The target was the bacterial ribosome hibernation promoting factor.

Target sequence: MKLQMYSVNFDASEQLNAFIQQRVNKLETFYDRIIDGEVFMKDNGSQGGTDNKEVEIRLFVPGSTLFSQENADSFEAAADAAVDAMRRQLKRHKEKQATH

Starting nanobody sequence: EVQLVESGGGVVQPGGSLRLSCAASGFTISDYDTYWYRQAAGIERELIAYITKNGLIKYVDSVKGRFTISRDNSENTMYLQMNSLRAEDTGLYYCARLPPSRPRGGELIDGIDHWGQGTLVTVSS

This is the structural model for those sequences.
């Protein structure tokens, strides 16, 4: 799918971008009406604390915009969690569209 | 005490322009993702545009090139400049705020924690 990726306060590696792109692309095989998407990555590490890598996914679908946001100790872990949450949201959206 | 107050709606002819304002109080507007939605009679609220706390802007295709979202942090206010208005732009225009805290995910509209009361835009031929 067409996916715009944004990183704040760091330069995302090619490996990280490819990891996220591949994980998000799997959502397209589950739901074939995704219009496009955005991924926001933010490193909150300068503020201290745990789970300071943030990933937000937004998917633009017919009739709605869906989002998921997760924090973890790595961007890969946060992205996996955000994709998993988005899959559940896509399932709900499909069921809602199928409601008669 | 969080409030969003829209203003700037009115009656305009096709091809005309209006500038909507969304004045925020009880919070700092630049700490939140903020949204413009509209609702025509008999239709669900429609996302039009948003600006993230990080300054990223998105427009839906139907308004891209005609509408411009902006934010003045010193006035704690978001704006929507609407040009080349069409009859289908008629509706009640709302500004909205998405909280920065997680839960989670869902439909973006369901995550909005505060709405304005709306300002009416009528494009009459």
């Amino acid at each position: 799918m067409k996916l715009q990726m944004y990183s704040v306060n760091f330069d995302a590696s090619e490996q990280l971008n490819a990891f996220i792109q591949q994980r998000v692309n799997k959502l397209e095989t589950f739901y074939d009406r995704i219009i496009d998407g955005e991924v926001f990555m933010k490193d909150n590490g300068s503020q201290g604390g745990t789970d300071n890598k943030e990933v937000e996914i937004r998917l633009f679908v017919p009739g709605s915009t869906l989002f998921s946001q997760e924090n973890a100790d790595s961007f890969e872990a946060a992205a996996d969690a955000a994709v998993d949450a988005m899959r559940r949201q896509l399932k709900r959206h499909k069921e809602k569209q199928a409601t008669h | 005490e969080v409030q969003l107050v829209e203003s700037g709606g009115g009656v305009v002819q096709p091809g005309g322009s209006l500038r909507l304002s969304c004045a925020a109080s009880g919070f700092t507007i630049s700490d939140y993702d903020t949204y413009w939605y509209r609702q025509a009679a008999g239709i669900e609220r429609e996302l039009i545009a948003y600006i993230t706390k990080n300054g990223l802007i998105k427009y839906v295709d139907s308004v891209k090139g005609r509408f411009t979202i902006s934010r003045d942090n010193s006035e704690n206010t978001m704006y929507l400049q609407m040009n080349s208005l069409r009859a289908e732009d008629t509706g009640l225009y709302y500004c909205a705020r998405l909280p920065p805290s997680r839960p989670r995910g869902g439909e973006l509209i369901d995550g909005i924690d505060h709405w304005g009361q709306g300002t009416l835009v009528t494009v009459s031929s």

All structures and binding outcomes were predictions from modeled complexes, not measurements.

Trial 1 made G106T in the binder's CDR3 (numbering is sequential along each chain). Gly106 had no assignable contacts because the starting design could not be placed reliably on the target. The mutation weakened predicted binding. The variant was equally hard to place, so no contact explained the loss, and the start remained the incumbent, or best design so far.

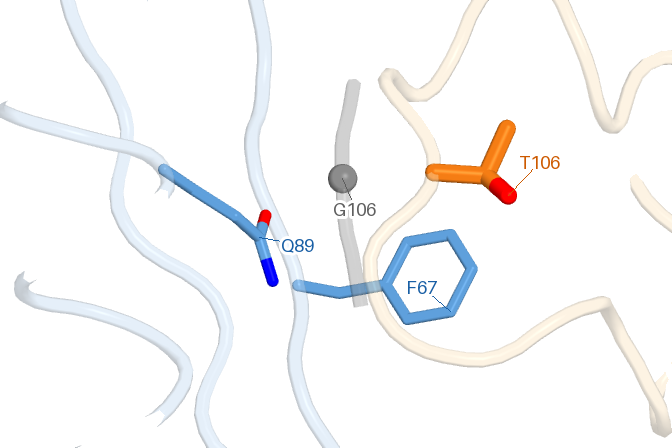
G106T near target Phe67 and Gln89, with the old side chain gray, the new one orange and target residues blue. In every panel, a dashed line is a polar contact in that particular model; the text counts only contacts that most of the models share.

Trial 2 made L98E+P100Q, replacing two CDR3 residues whose partners were likewise unknown. The pair compromised predicted affinity for the target. Again no dependable binding mode emerged. Losing a hydrophobic side chain or a rigid proline could have been responsible, but the two effects were not separated.

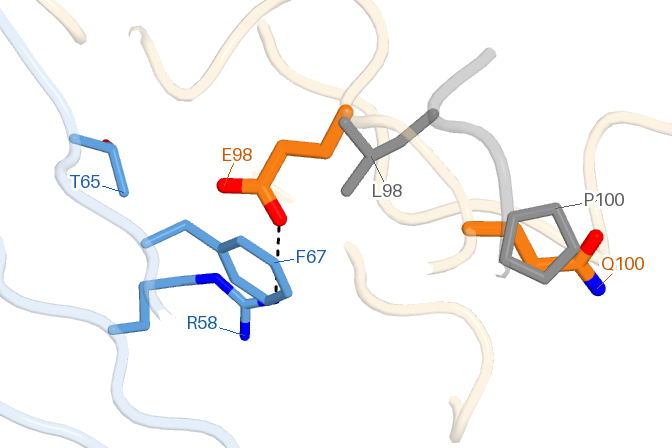
L98E+P100Q with target Arg58, Thr65 and Phe67.

Trial 3 made L56Y+G105Y, in CDR2 and CDR3, where neither original residue had defined contacts. Against the incumbent, predicted binding was far stronger, and both mutations were carried forward. The binder now had a definite position, with Tyr56 resting against target Tyr6 and Phe40, and Tyr105 against target Ser68, Ala85 and Gln89. The rings plausibly anchored two separate patches, although this trial could not divide the credit.

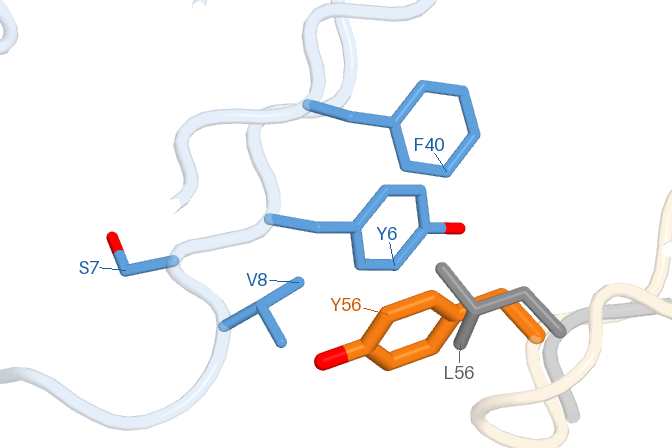
L56Y with target Tyr6, Ser7, Val8 and Phe40.

Trial 4 made N54E in CDR2, where Asn54 lay against target Val8. With this mutation, predicted affinity rose, and the variant became the incumbent. Glu54 kept the Val8 contact and formed a salt bridge with target Lys42. Its extra length and negative charge probably let it pair with the lysine without giving up the packing.

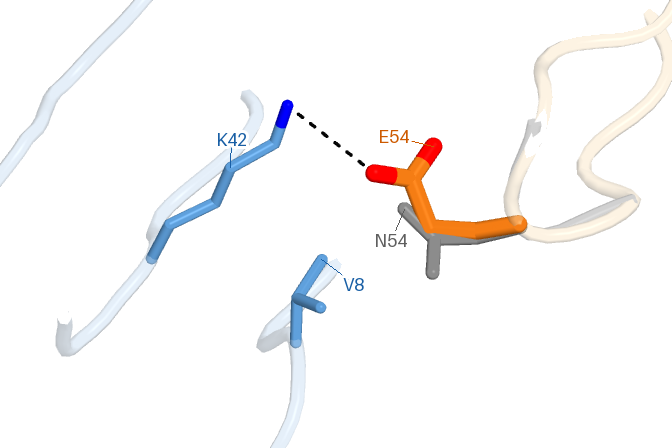
N54E with target Val8 and Lys42.

Trial 5 made P103S in CDR3, where Pro103 only grazed target Phe67. When it was introduced into the incumbent, predicted binding declined sharply. Ser103 made no lasting contact, and the binder sat differently on the target. Proline restricts the backbone, so its value may have lain in shaping the loop.

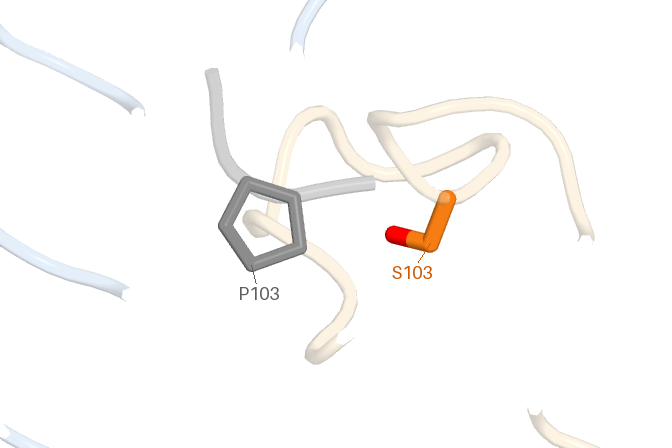
P103S, with the old binder superimposed on the new pose.

Trial 6 made K58F+G106F. In CDR2, Lys58 had formed a salt bridge with target Asp36 and touched Glu38 and Phe60, while the backbone of binder Gly106 had hydrogen-bonded to target Phe67 and Gln89. The pair had essentially no effect on predicted binding and was not kept. Binder Phe58 retained the packing without the salt bridge. Phe106 kept the backbone bond to target Phe67 and leaned against that residue, but lost the Gln89 bond. Added packing may have offset the lost polar contacts.

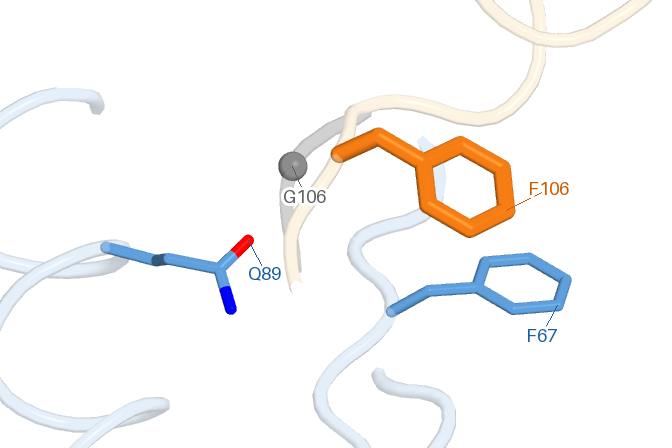
G106F with target Phe67 and Gln89.

Trial 7 made E54L+Y56F. Glu54 had engaged target Val8 and Lys42, and Tyr56 had met target Tyr6 and Phe40. These mutations compromised predicted affinity. Leu54 still touched Val8, and Phe56 both aromatic partners, but the salt bridge was gone. The missing charge was a likely cause, though loss of the tyrosine hydroxyl could also have contributed.

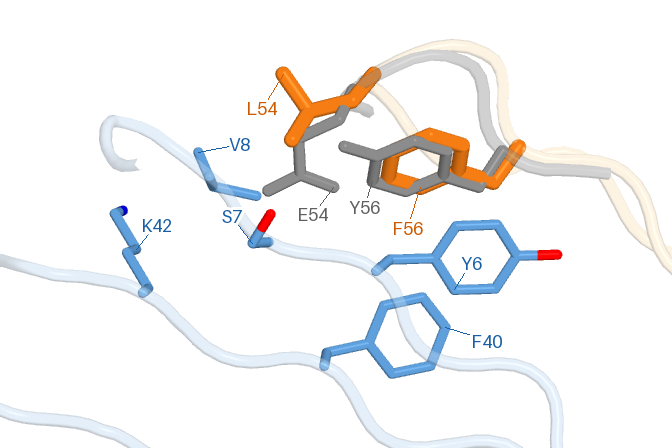
E54L+Y56F with target Tyr6, Ser7, Val8, Phe40 and Lys42.

Trial 8 made Y105S, removing a ring that lay against target Ser68 and Gln89. Compared with the incumbent, predicted binding was far weaker. The model no longer settled on a reliable placement. Serine was probably too small to bridge the target strand and helix that carry those two residues.

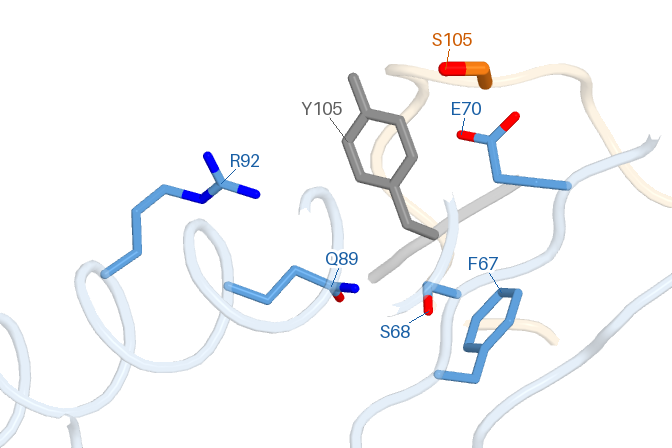
Y105S superimposed on the earlier design's pose, with target Phe67, Ser68, Glu70, Gln89 and Arg92.

Trial 9 made E54Y+Y105V. Glu54 had contacted target Val8 and Lys42, and Tyr105 had contacted target Ser68 and Gln89. With these mutations, predicted affinity fell. Tyr54 touched both former partners, with a hydrogen bond to Lys42 replacing the salt bridge, and Val105 reached target Ser68, Ala85 and Gln89. Valine apparently preserved packing that serine could not, but either its smaller surface relative to tyrosine or the lost charge at 54 could have explained the decline.

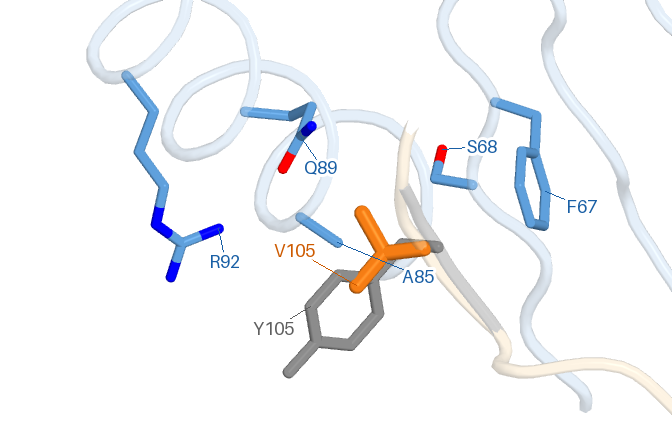
Y105V with target Phe67, Ser68, Ala85, Gln89 and Arg92.

Trial 10 made D33N+Y105S. Asp33 in CDR1 had formed a salt bridge with target Arg58, while Tyr105 had rested on target Ser68 and Gln89. When both mutations entered the incumbent, predicted binding declined steeply. The binder's position again became uncertain. Because Y105S alone had done the same, the cost of neutralizing Asp33 could not be judged.

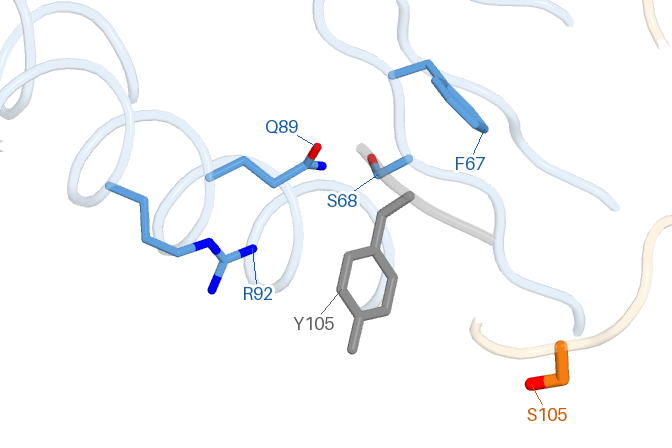
Y105S laid onto the earlier design's pose, with target Phe67, Ser68, Gln89 and Arg92.

Trial 11 made Y35D in CDR1, where Tyr35 hydrogen-bonded to target Arg58. The mutation greatly weakened predicted binding. Asp35 found no consistent partner on the target. Although a carboxylate can pair well with arginine, aspartate was probably too short to reach it, and removing the ring may also have disturbed the binder's own packing.

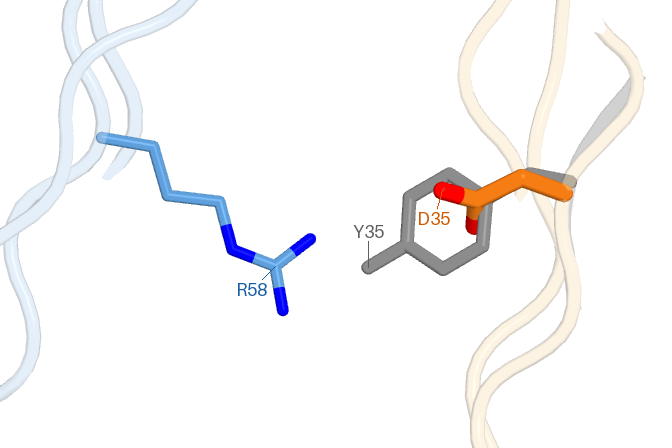
Y35D with target Arg58.

Trial 12 made Y56V, replacing the ring that met target Tyr6 and Phe40. The mutation compromised predicted affinity for the target. Val56 still touched both residues, so the partners alone did not explain the loss. A small branched side chain presumably covered less of their aromatic surface.

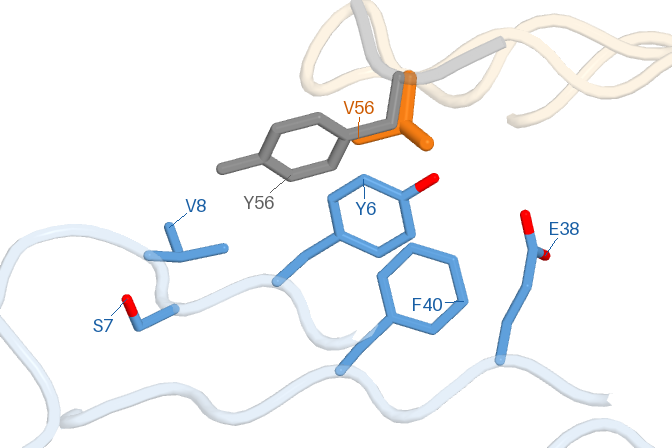
Y56V with target Tyr6, Ser7, Val8, Glu38 and Phe40.

Trial 13 made P103Y at the proline that brushed target Phe67. Relative to the incumbent, predicted binding was much weaker. Tyr103 made no persistent contact, and neighboring binder Arg102 lost both its salt bridge with target Glu56 and its packing against Phe67. As with serine, the damage appeared to come from a change in loop shape.

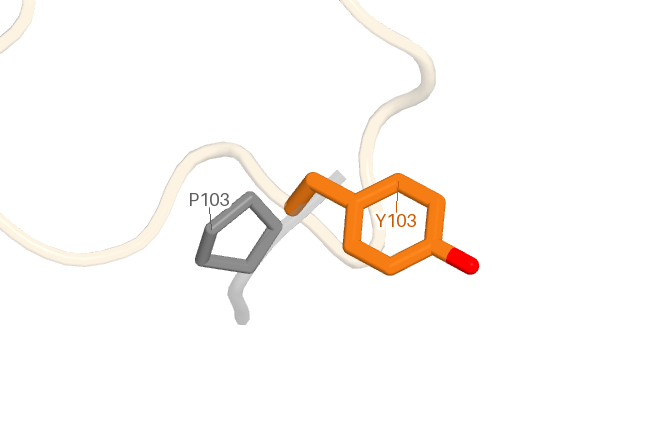
P103Y in close-up.

Trial 14 made G106S, where the glycine backbone hydrogen-bonded to target Phe67 and Gln89. With this mutation, predicted affinity fell. Ser106 kept the Phe67 bond but merely touched Gln89. Binder Arg102 again lost target Glu56 and Phe67, while Pro103 settled against target Phe67 and Gln69. Even a small side chain seemed able to rearrange the loop.

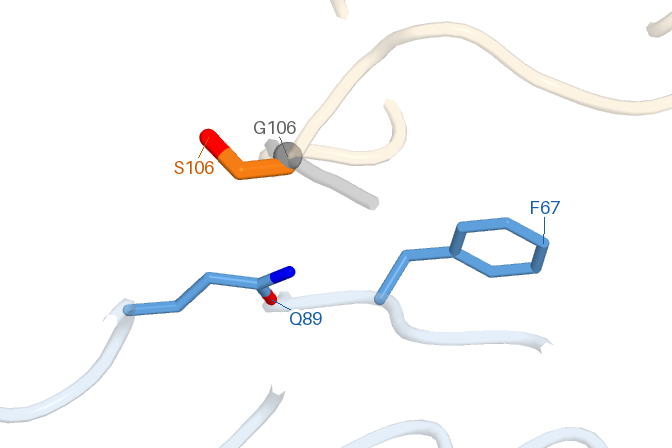
G106S with target Phe67 and Gln89.

Trial 15 made G111L at a CDR3 glycine with no regular target contact. When it was introduced, predicted binding improved, and the variant became the incumbent. Leu111 lay against target Phe67, as binder Leu98 now did, and binder Arg104 gained a hydrogen bond to target Gln69. Burying the phenylalanine among leucines probably helped outweigh the loss of the salt bridge between binder Arg102 and target Glu56.

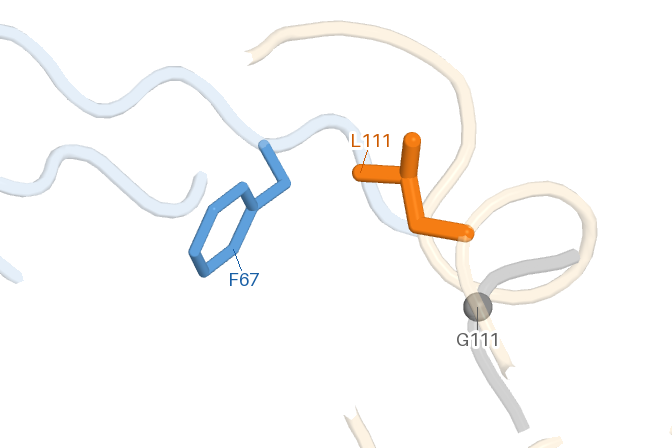
G111L with target Phe67.

Trial 16 made Y56L+P103G. Tyr56 had touched target Tyr6 and Phe40, and in this incumbent Pro103 lay against target Glu70. The pair weakened predicted binding. Leu56 kept both aromatic partners, and the Gly103 backbone hydrogen-bonded to target Gln69, but binder Tyr50 lost its hydrogen bond to target Arg58. Either mutation might have caused the decline.

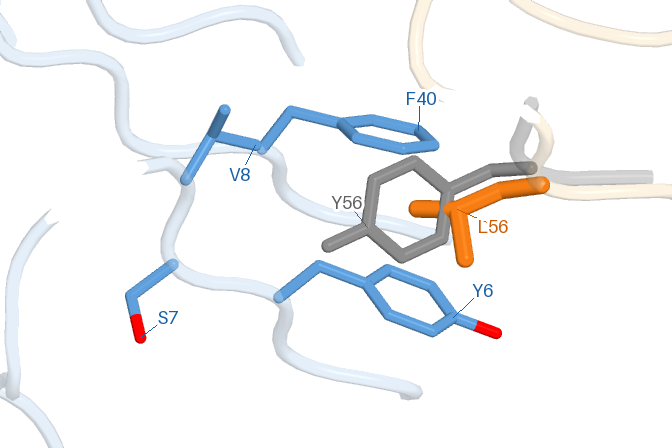
Y56L with target Tyr6, Ser7, Val8 and Phe40.

Trial 17 made Y56L alone, again removing the ring beside target Tyr6 and Phe40. The mutation severely compromised predicted affinity. Leu56 touched the same partners, suggesting, as valine had, that an aliphatic side chain fitted them less well than a ring. The milder loss in trial 16 implied that Gly103 had partly compensated, so replacing Pro103 was not harmful in every setting.

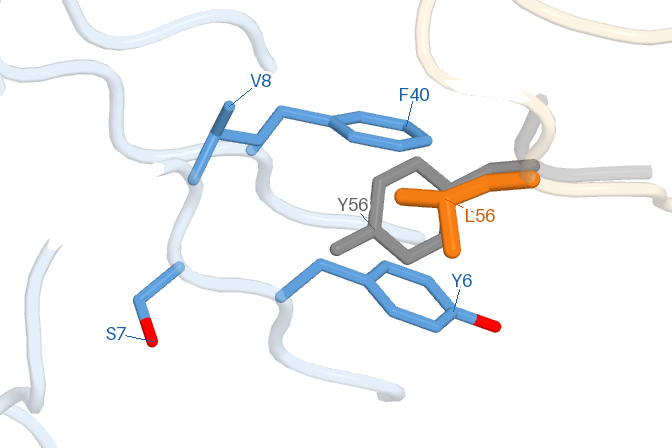
Y56L beside target Tyr6, Ser7, Val8 and Phe40.

The best design overall came from trial 15. It carried N54E+L56Y+G105Y+G111L, had a confidently modeled interface and was predicted to bind far better than the start.

Final sequence: EVQLVESGGGVVQPGGSLRLSCAASGFTISDYDTYWYRQAAGIERELIAYITKEGYIKYVDSVKGRFTISRDNSENTMYLQMNSLRAEDTGLYYCARLPPSRPRYGELIDLIDHWGQGTLVTVSS

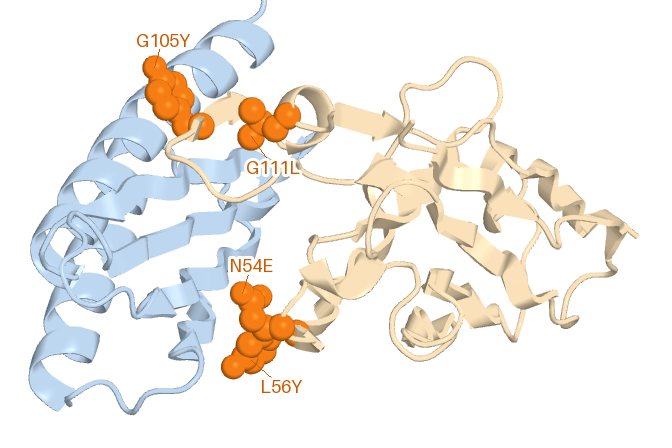
The final complex, with the target pale blue, the binder pale orange and side chains that differ from the start as orange spheres.

The predictions favored a binder that covered three patches of this target. Binder position 56 did best with tyrosine against target Tyr6 and Phe40, position 105 with bulky tyrosine across target Ser68, Ala85 and Gln89, and position 111 with hydrophobic leucine on target Phe67. A negative charge at binder position 54 suited target Lys42. The final model also paired binder Asp33 and Tyr50 with target Arg58, and joined the CDR3 backbone by hydrogen bonds to target Thr65, Phe67 and Gln69, although the worth of these contacts was not isolated.

The predictions disfavored aliphatic residues at binder position 56, serine at 105, aspartate in place of Tyr35, serine or tyrosine in place of Pro103, and serine or threonine in place of Gly106. They favored adding packing and charge pairs within reach of their partners while preserving the residues that appeared to shape CDR3.